# Design review: a nanobody against coatomer subunit zeta

The target was coatomer subunit zeta from Bilateria, part of the COPI vesicle coat. The sequence used may represent one domain of the protein.

Target sequence: MDGFMMDIIKGMCIMDNDGNRILAKYYDKNILSTLKEQKAFEKNLFNKTHRSNTEIIMLDGLTCVYKSNVDLFFYVMGNAYENELILLSVLNCLYDSISLILKKNVEKRLVLDNLEIIMLAFDEICDGGWVYI

Starting nanobody: QVQLQESGGGLVQAGGSLRLSCAASGTISKTFLDGWYRQAPGKQREWVAGIIAGGRTRYADFVKGRFTISRDNAKNTVFLQMNSLKPEDTAVYYCNRLILSGGKLWSPWGKGTQVTVSS

Predicted complex (target, then binder):
């Protein structure tokens, strides 16, 4: 159960209302493997999503699901042909865990004040989230 | 449902050690992120340490090198080993577990255990 999602999630990130990274993790050795590539992708992703009512986009060969709240944008990226419902489940787990940690006050200042525990939540989705949800 | 109970608090002199335990009752399908928090009188509750299912840990800066979080999955228990205690560590310590139970993600809290460090 533990390695099932190994190739599914390519990255996860949180951006502010200006499209600047707050926290990001990219898991593939060859896809978005450099900071330069990641920042270019993030800029393009934000520009195409921050004014959109859709919750999913195909960008640069990746399926990206996303959601926003107040001053934050949450993204989960997977393979181009990945089942979007799986990606949405991961996104919802990430968002819901952060919401519980922050007592439903999901906003930029509180995310920054609590980065250590939020990084643990990111790590759980990757390390143990080879699996569950 | 799941209920959490802390134990192991008490009075200790500065420089001493305590080990806190957090036992869970009820059925937990999967633990996601287990943690310890503390709240001193007149202050907001603050995060102390966390551990994920795979064993990776993180700590607040004010306890790094002194506190160790661990978990015994067979006993469904989370521990906080507190060494080199200081008077400023005096607080009620709370266990919080972020768990998947019944197909739902939720975050029960323990009732807390008092730690008092005298100078």
């Amino acid at each position: 159960m533990d390695g099932f999602m190994m190739d599914i999630i390519k990255g996860m990130c949180i951006m502010d209302n200006d499209g600047n990274r707050i926290l990001a993790k990219y898991y593939d050795k060859n896809i978005l493997s450099t900071l330069k590539e990641q920042k270019a992708f993030e800029k393009n992703l934000f520009n195409k999503t921050h004014r959109s009512n859709t919750e999913i986009i195909m960008l640069d060969g990746l399926t990206c699901v996303y959601k926003s709240n107040v001053d934050l944008f949450f993204y989960v990226m997977g393979n181009a042909y990945e089942n979007e419902l799986i990606l949405l489940s991961v996104l919802n787990c990430l968002y819901d865990s952060i919401s519980l940690i922050l007592k439903k006050n999901v906003e930029k200042r509180l995310v920054l004040d609590n980065l250590e525990i939020i990084m643990l939540a990111f790590d759980e989705i990757c390390d143990g989230g080879w699996v569950y949800i | 449902q799941v209920q959490l109970q802390e134990s192991g608090g008490g009075l200790v002199q500065a420089g001493g050690s305590l080990r806190l335990s957090c036992a869970a009752s009820g059925t937990i399908s999967k633990t996601f992120l287990d943690g310890w928090y503390r709240q001193a009188p007149g202050k907001q509750r603050e995060w102390v340490a966390g551990i994920i299912a795979g064993g990776r840990t993180r700590y607040a800066d004010f306890v790094k090198g002194r506190f160790t979080i661990s978990r015994d999955n067979a006993k469904n228990t989370v521990f906080l080993q507190m060494n080199s205690l200081k008077p400023e560590d005096t607080a009620v310590y709370y266990c919080n577990r972020l768990i998947l139970s019944g197909g739902k993600l939720w975050s029960p809290w323990g009732k807390g255990t008092q730690v008092t460090v005298s100078s």

The site was mostly helical. Target Leu100, Ile117, Leu120, Ala121 and Ile125 offered a hydrophobic surface, accompanied by the acidic Glu116, Asp123, Glu124 and Asp127. Numbering is sequential along each chain and follows no antibody scheme.

All structures and outcomes were computed, and none was measured. Each variant was built on and compared with the best design so far, called the reference.

## Variant 1

L33E + G54Y + L105Y was predicted to be strongly deleterious. In the starting binder, CDR1 Leu33 lay against target Ile117 and Leu120, CDR2 Gly54 grazed Glu124, and CDR3 Leu105 met Asp96, Ser97 and Leu100. The variant had no reliable pose. A charge facing hydrophobic side chains was a plausible cause, as was the bulk of either tyrosine.

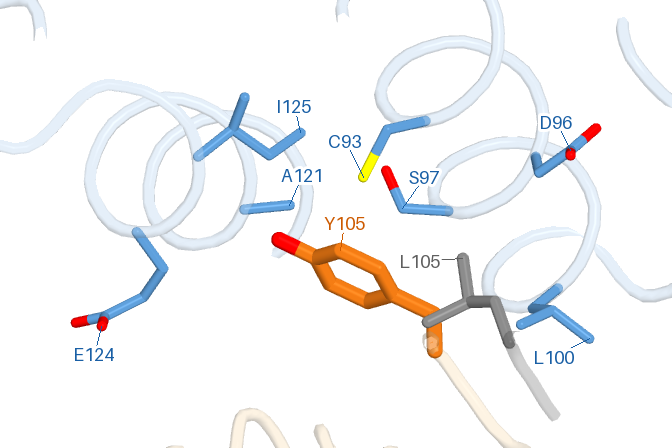
Binder L105Y, with the old side chain gray, the new one orange, and target residues including Asp96, Ser97 and Leu100 blue. Only one of the repeated predictions is pictured each time, with dashes for its possible hydrogen bonds; only those that persist from model to model count as bonds in the text.

## Variant 2

K30R + L105M increased predicted affinity and became the reference. In CDR1, Lys30 had lacked a stable partner, whereas Arg30 formed a salt bridge with target Glu124, rested against Tyr132 and hydrogen-bonded to its backbone. Binder Met105 kept target Ser97 and Leu100 but left Asp96, and binder Leu98 gained Ile101. Arginine's ability to engage several partners may have helped, although neither substitution was tested alone.

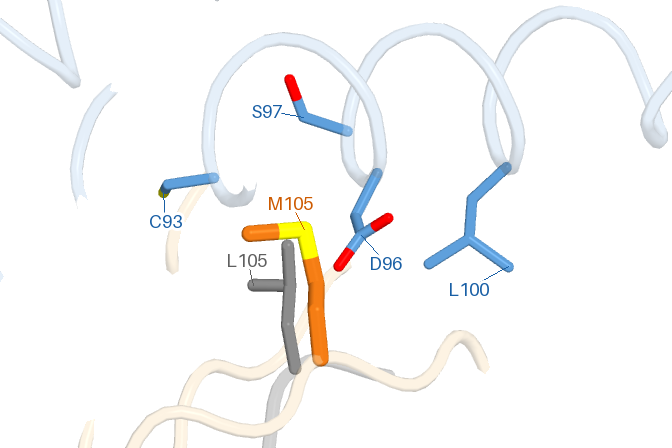
Binder L105M beside target Cys93, Asp96, Ser97 and Leu100.

## Variant 3

R58H + L100Y had a strongly negative predicted effect. CDR2 Arg58 had paired with target Glu116 and lain along Met119 and Leu120, while the binder's own Leu100, in CDR3, had no consistent contact. No dependable complex emerged. Histidine, shorter and mostly uncharged, probably could not replace the salt bridge.

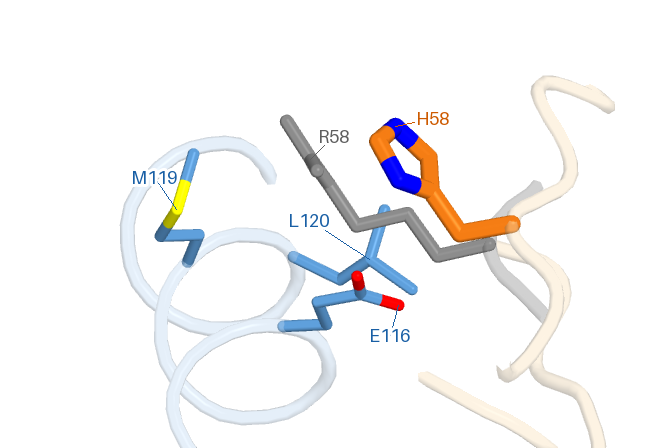
Binder R58H beside target Glu116, Met119 and Leu120.

## Variant 4

F32I + S107W decreased predicted affinity. CDR1 Phe32 had spanned target Cys93, Ser97, Ala121, Glu124 and Ile125; isoleucine kept only Ala121 and Glu124 and added Trp130. CDR3 Trp107 reached target Ile101 as well as Leu100, but binder Met105 lost Ser97 and Leu100, and Arg30 lost its hydrogen bond. The new packing apparently did not offset these losses.

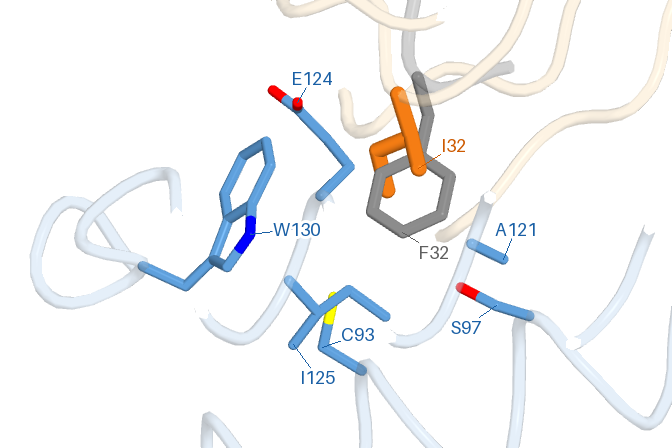
Binder F32I among target Cys93, Ser97, Ala121, Glu124, Ile125 and Trp130.

## Variant 5

G50F + R56A + R58E sharply decreased predicted affinity. The binder could not be placed with confidence. These CDR2 substitutions removed Arg56, which had formed salt bridges with target Asp123 and Asp127, reversed the charge facing Glu116, and added a ring where Gly50 had skimmed Leu120. Both charge mismatch and crowding may have contributed.

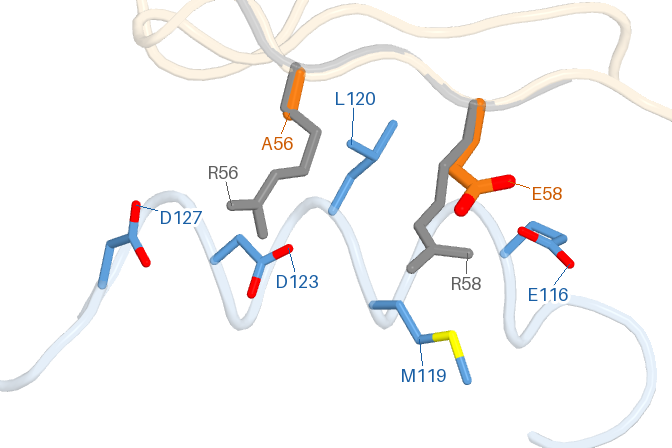
Binder R58E and R56A, laid onto the reference pose, near target Glu116, Asp123 and Asp127.

## Variant 6

R30S + F32Y + S107T was predicted to be highly deleterious. Binder Ser30 only brushed target Glu124 and Tyr132. Tyr32 made a backbone hydrogen bond to Glu124 but lost the phenylalanine's packing, and binder Met105 and Thr107 disengaged from target Leu100. The tyrosine hydroxyl may have fitted poorly in a largely nonpolar spot.

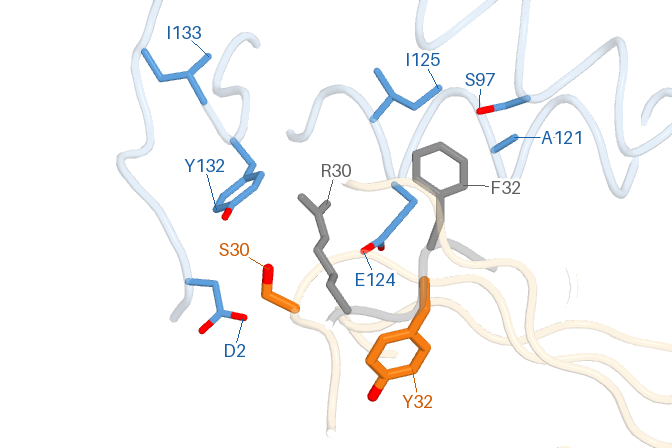
Binder F32Y and R30S with target Ser97, Ala121, Glu124, Ile125 and Tyr132.

## Variant 7

For A53I + R58S, the predicted effect was strongly negative. CDR2 Ile53 lost the backbone hydrogen bond that alanine had made to target Glu124. Ser58 offered Glu116 a hydrogen bond in place of a salt bridge and packing. The binder shifted and its Phe32 lost target Ser97 and Ala121, suggesting that CDR2 helped position the other loops.

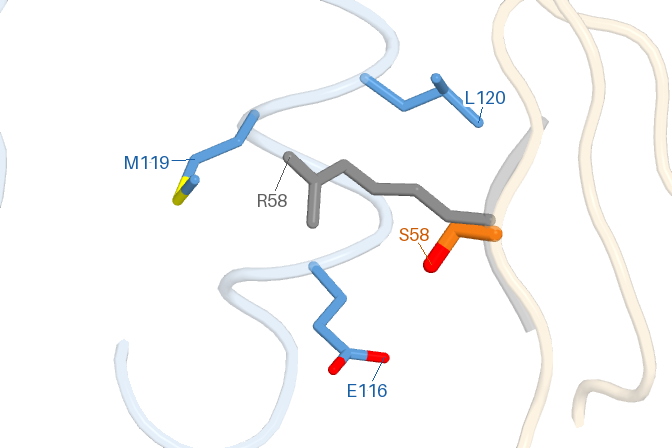
Binder R58S beside target Glu116, Met119 and Leu120.

## Variant 8

F32L + R56K + R58K greatly decreased predicted affinity. Binder Leu32 retained only target Glu124 and Ile125. Lys56 kept the salt bridge to Asp123 but not Asp127, and Lys58 touched Glu116 without forming one. Positive charge alone seemed unable to reproduce arginine's contacts, though the reduced packing at position 32 could also have mattered.

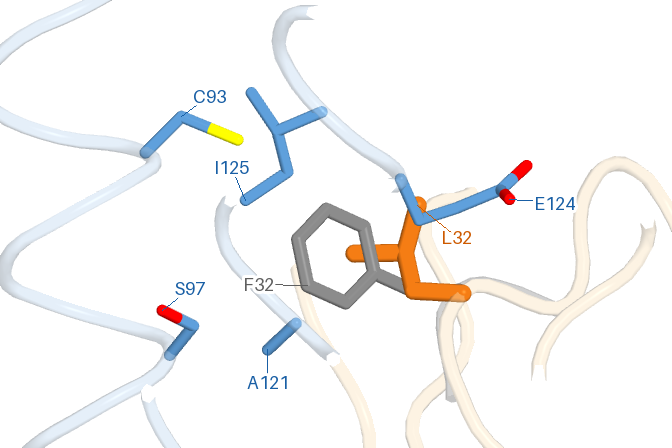
Binder F32L among target Cys93, Ser97, Ala121, Glu124 and Ile125.

## Variant 9

L98D + G103T had a large negative predicted effect. In CDR3, Leu98 had rested on target Ser97, Leu100 and Ile101, while Gly103 had no regular partner. The variant yielded no trustworthy pose, plausibly because burying a carboxylate against hydrophobic residues is costly.

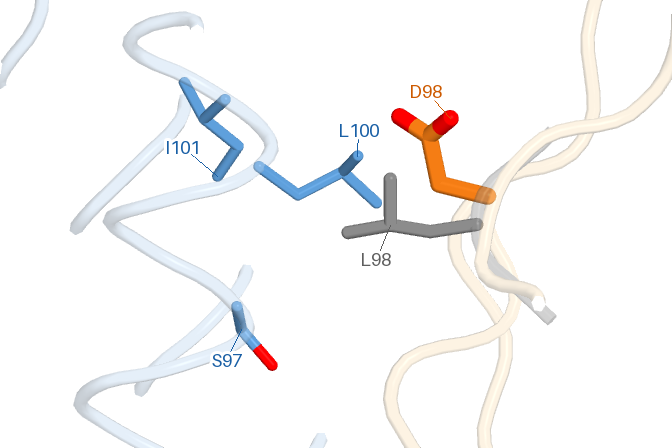
Binder L98D beside target Ser97, Leu100 and Ile101.

## Variant 10

G103D + S107A was predicted to be neutral and was not carried forward. Binder position 103 still made no lasting contact, and Ala107 touched target Leu100 as serine had. The serine hydroxyl therefore appeared dispensable.

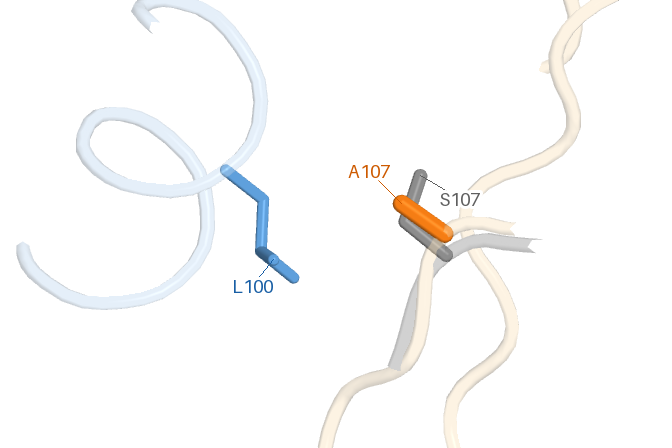
Binder S107A beside target Leu100.

## Variant 11

With R58Y + G102N + S107T, predicted affinity decreased steeply. The binding geometry was uncertain. Binder Gly102 had made no stable contact, and Ser107 had touched target Leu100. Losing the charge pairing between binder Arg58 and target Glu116 was a likely cost, although the CDR3 substitutions could have added to it.

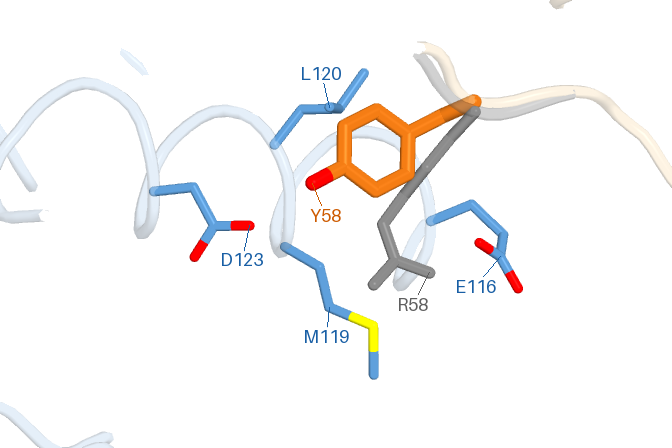
Binder R58Y, laid onto the reference pose, near target Glu116, Met119, Leu120 and Asp123.

## Variant 12

S29T + F32L + R56E was predicted to be strongly deleterious. No convincing pose was found. CDR1 Ser29 had no consistent partner, but the other substitutions removed the binder's Phe32 ring and put an acid where Arg56 had paired with target Asp123 and Asp127. Repulsion there was a reasonable explanation.

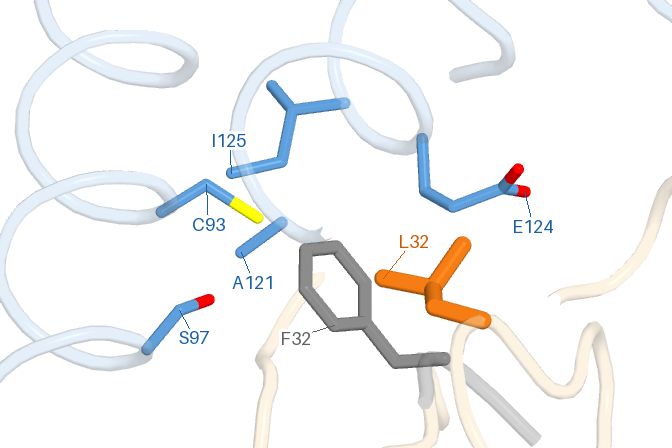
Binder F32L with target Cys93, Ser97, Ala121, Glu124 and Ile125.

## Variant 13

L100V + W106V + S107D had a positive predicted effect and became the reference. In CDR3, Val100 gained contact with target Trp130, Val106 gave up a marginal touch on target Leu100, and Asp107 preserved serine's contact there. Binder Phe32 and Arg30 also met Trp130. Arg30 left target Glu124 and Tyr132 and hydrogen-bonded to the Gly128 backbone. Packing around the target's indole ring may have helped, but this exchange of contacts did not clearly explain the gain.

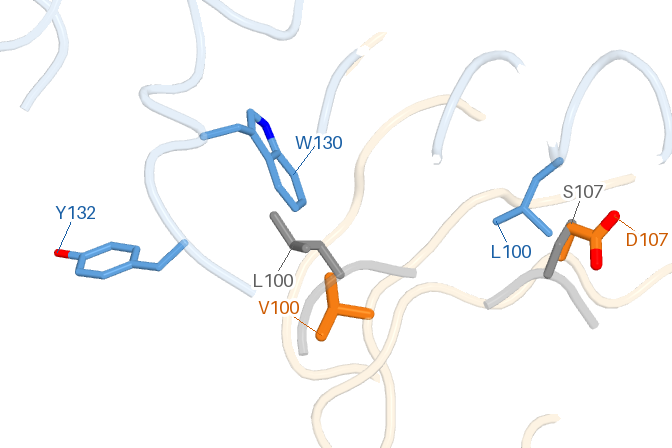
Binder S107D and L100V with target Leu100, Trp130 and Tyr132.

## Variant 14

F32L + L33I + A53S left predicted affinity about unchanged, so the reference stood. Binder Leu32 contacted only target Glu124. However, Ile33 added Ala121 to its Leu120 contact, Ser53 added a hydrogen bond to Glu124, and Arg30 regained its salt bridge. These gains may have compensated for the missing ring, which was evidently replaceable in this setting.

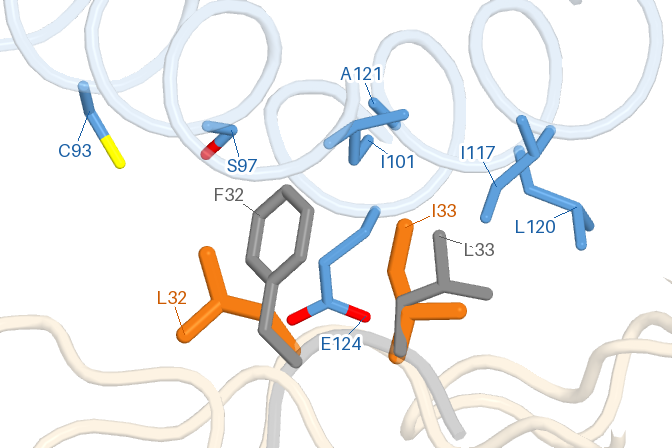
Binder F32L and L33I near target Ser97, Ile117, Leu120, Ala121 and Glu124.

## Variant 15

T31I + A53S + G54R was predicted to be beneficial and became the reference. In CDR2, Arg54 traded glycine's backbone hydrogen bond to target Glu124 for packing and a salt bridge with Asp127. Ser53 kept its own backbone bond to Glu124 and added another hydrogen bond, while CDR1 Ile31 remained peripheral. Binder Arg30 and Phe32 left target Trp130 and regained Tyr132 and Cys93, respectively. A better match to the acidic patch probably helped, though no substitution was isolated.

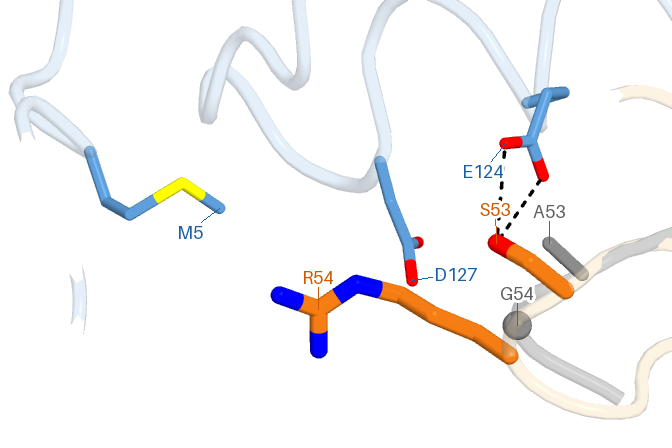
Binder G54R and A53S with target Met5, Glu124 and Asp127.

## Variant 16

F32V + R54Y + D107W caused a large decrease in predicted affinity. Binder Val32 lost target Cys93, Ser97 and Ala121 while gaining Trp130, and Tyr54 replaced the Asp127 salt bridge with a hydrogen bond. Trp107 again reached target Ile101, seemingly too little to make up for the lost packing and charge.

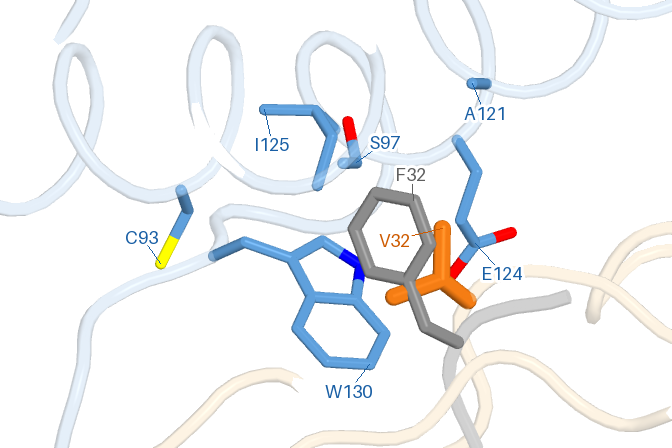
Binder F32V among target Cys93, Ser97, Ala121, Glu124, Ile125 and Trp130.

## Variant 17

R58D + M105I was predicted to be deleterious. Binder Asp58 still touched target Glu116 and Leu120 but lost the salt bridge and the Met119 contact. Ile105 added target Cys93 to methionine's contacts. Placing two acids together probably outweighed any benefit from that packing.

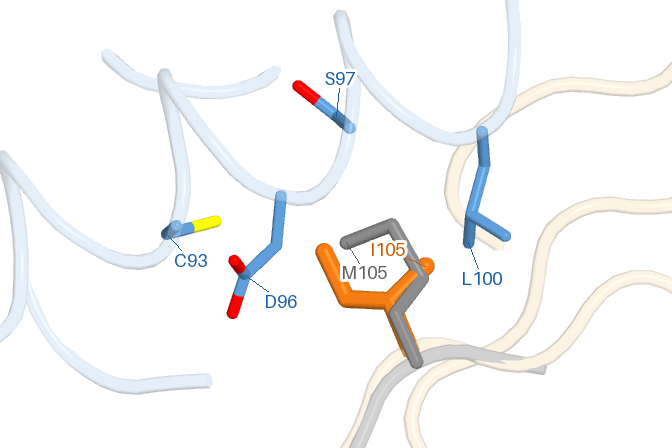
Binder M105I beside target Cys93, Asp96, Ser97 and Leu100.

## Variant 18

The predicted effect of G50I + R54E + D107V was strongly negative. The complex could not be modelled reliably. Binder Glu54 may have repelled target Asp127, and Ile50 may have crowded Leu120. The part played by Val107, at a position facing target Leu100, was unclear.

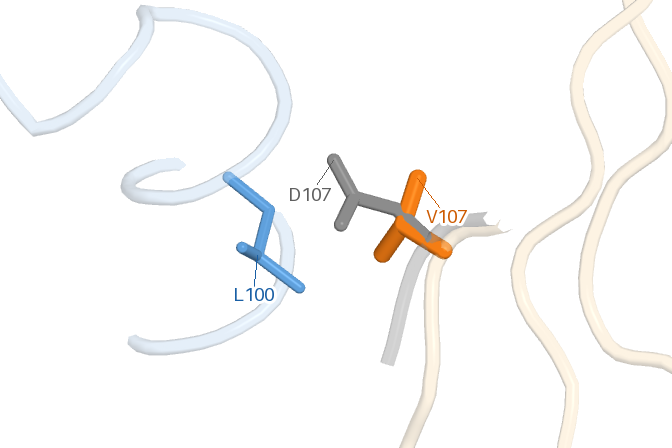
Binder D107V, laid onto the reference pose, beside target Leu100.

## The final design and what the target favors

Variant 15 was the best design overall, with a confidently modelled interface and a large predicted improvement over the start. It carried K30R + T31I + A53S + G54R + L100V + L105M + W106V + S107D.

Final nanobody: QVQLQESGGGLVQAGGSLRLSCAASGTISRIFLDGWYRQAPGKQREWVAGIISRGRTRYADFVKGRFTISRDNAKNTVFLQMNSLKPEDTAVYYCNRLIVSGGKMVDPWGKGTQVTVSS

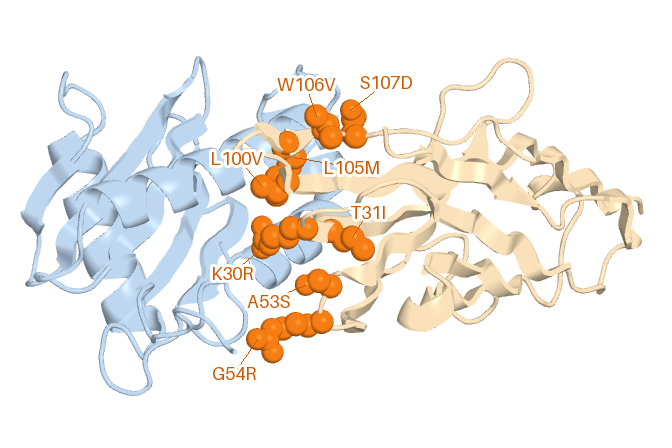
The final complex, with the target pale blue, the binder pale orange and side chains that differ from the start as orange spheres.

Because substitutions always came in groups, the preferences at single positions are inferences. The predictions favored nonpolar side chains over the target's helices: binder Phe32 between Cys93 and Ile125, Leu33 on Ile117 and Leu120, Leu98 on Ile101, and Met105 on Leu100. Binder Trp47 and Ile52 also contributed packing but were never varied. Phenylalanine gave the broadest contact at position 32, and leucine was tolerated only alongside L33I + A53S.

Against the target's acids, the predictions favored arginine: binder Arg30 for Glu124, Arg54 for Asp127, Arg56 for Asp123 and Asp127, and Arg58 for Glu116. A small polar Ser53 supplied further hydrogen bonding to Glu124, and position 107 accommodated serine, alanine or aspartate.

Every variant that replaced binder Arg56 or Arg58 had lower predicted affinity, even with lysine. The predictions also disfavored variants with acids at binder positions 33, 54, 56, 58 or 98, bulk in place of Gly50, or tryptophan, threonine or valine at 107.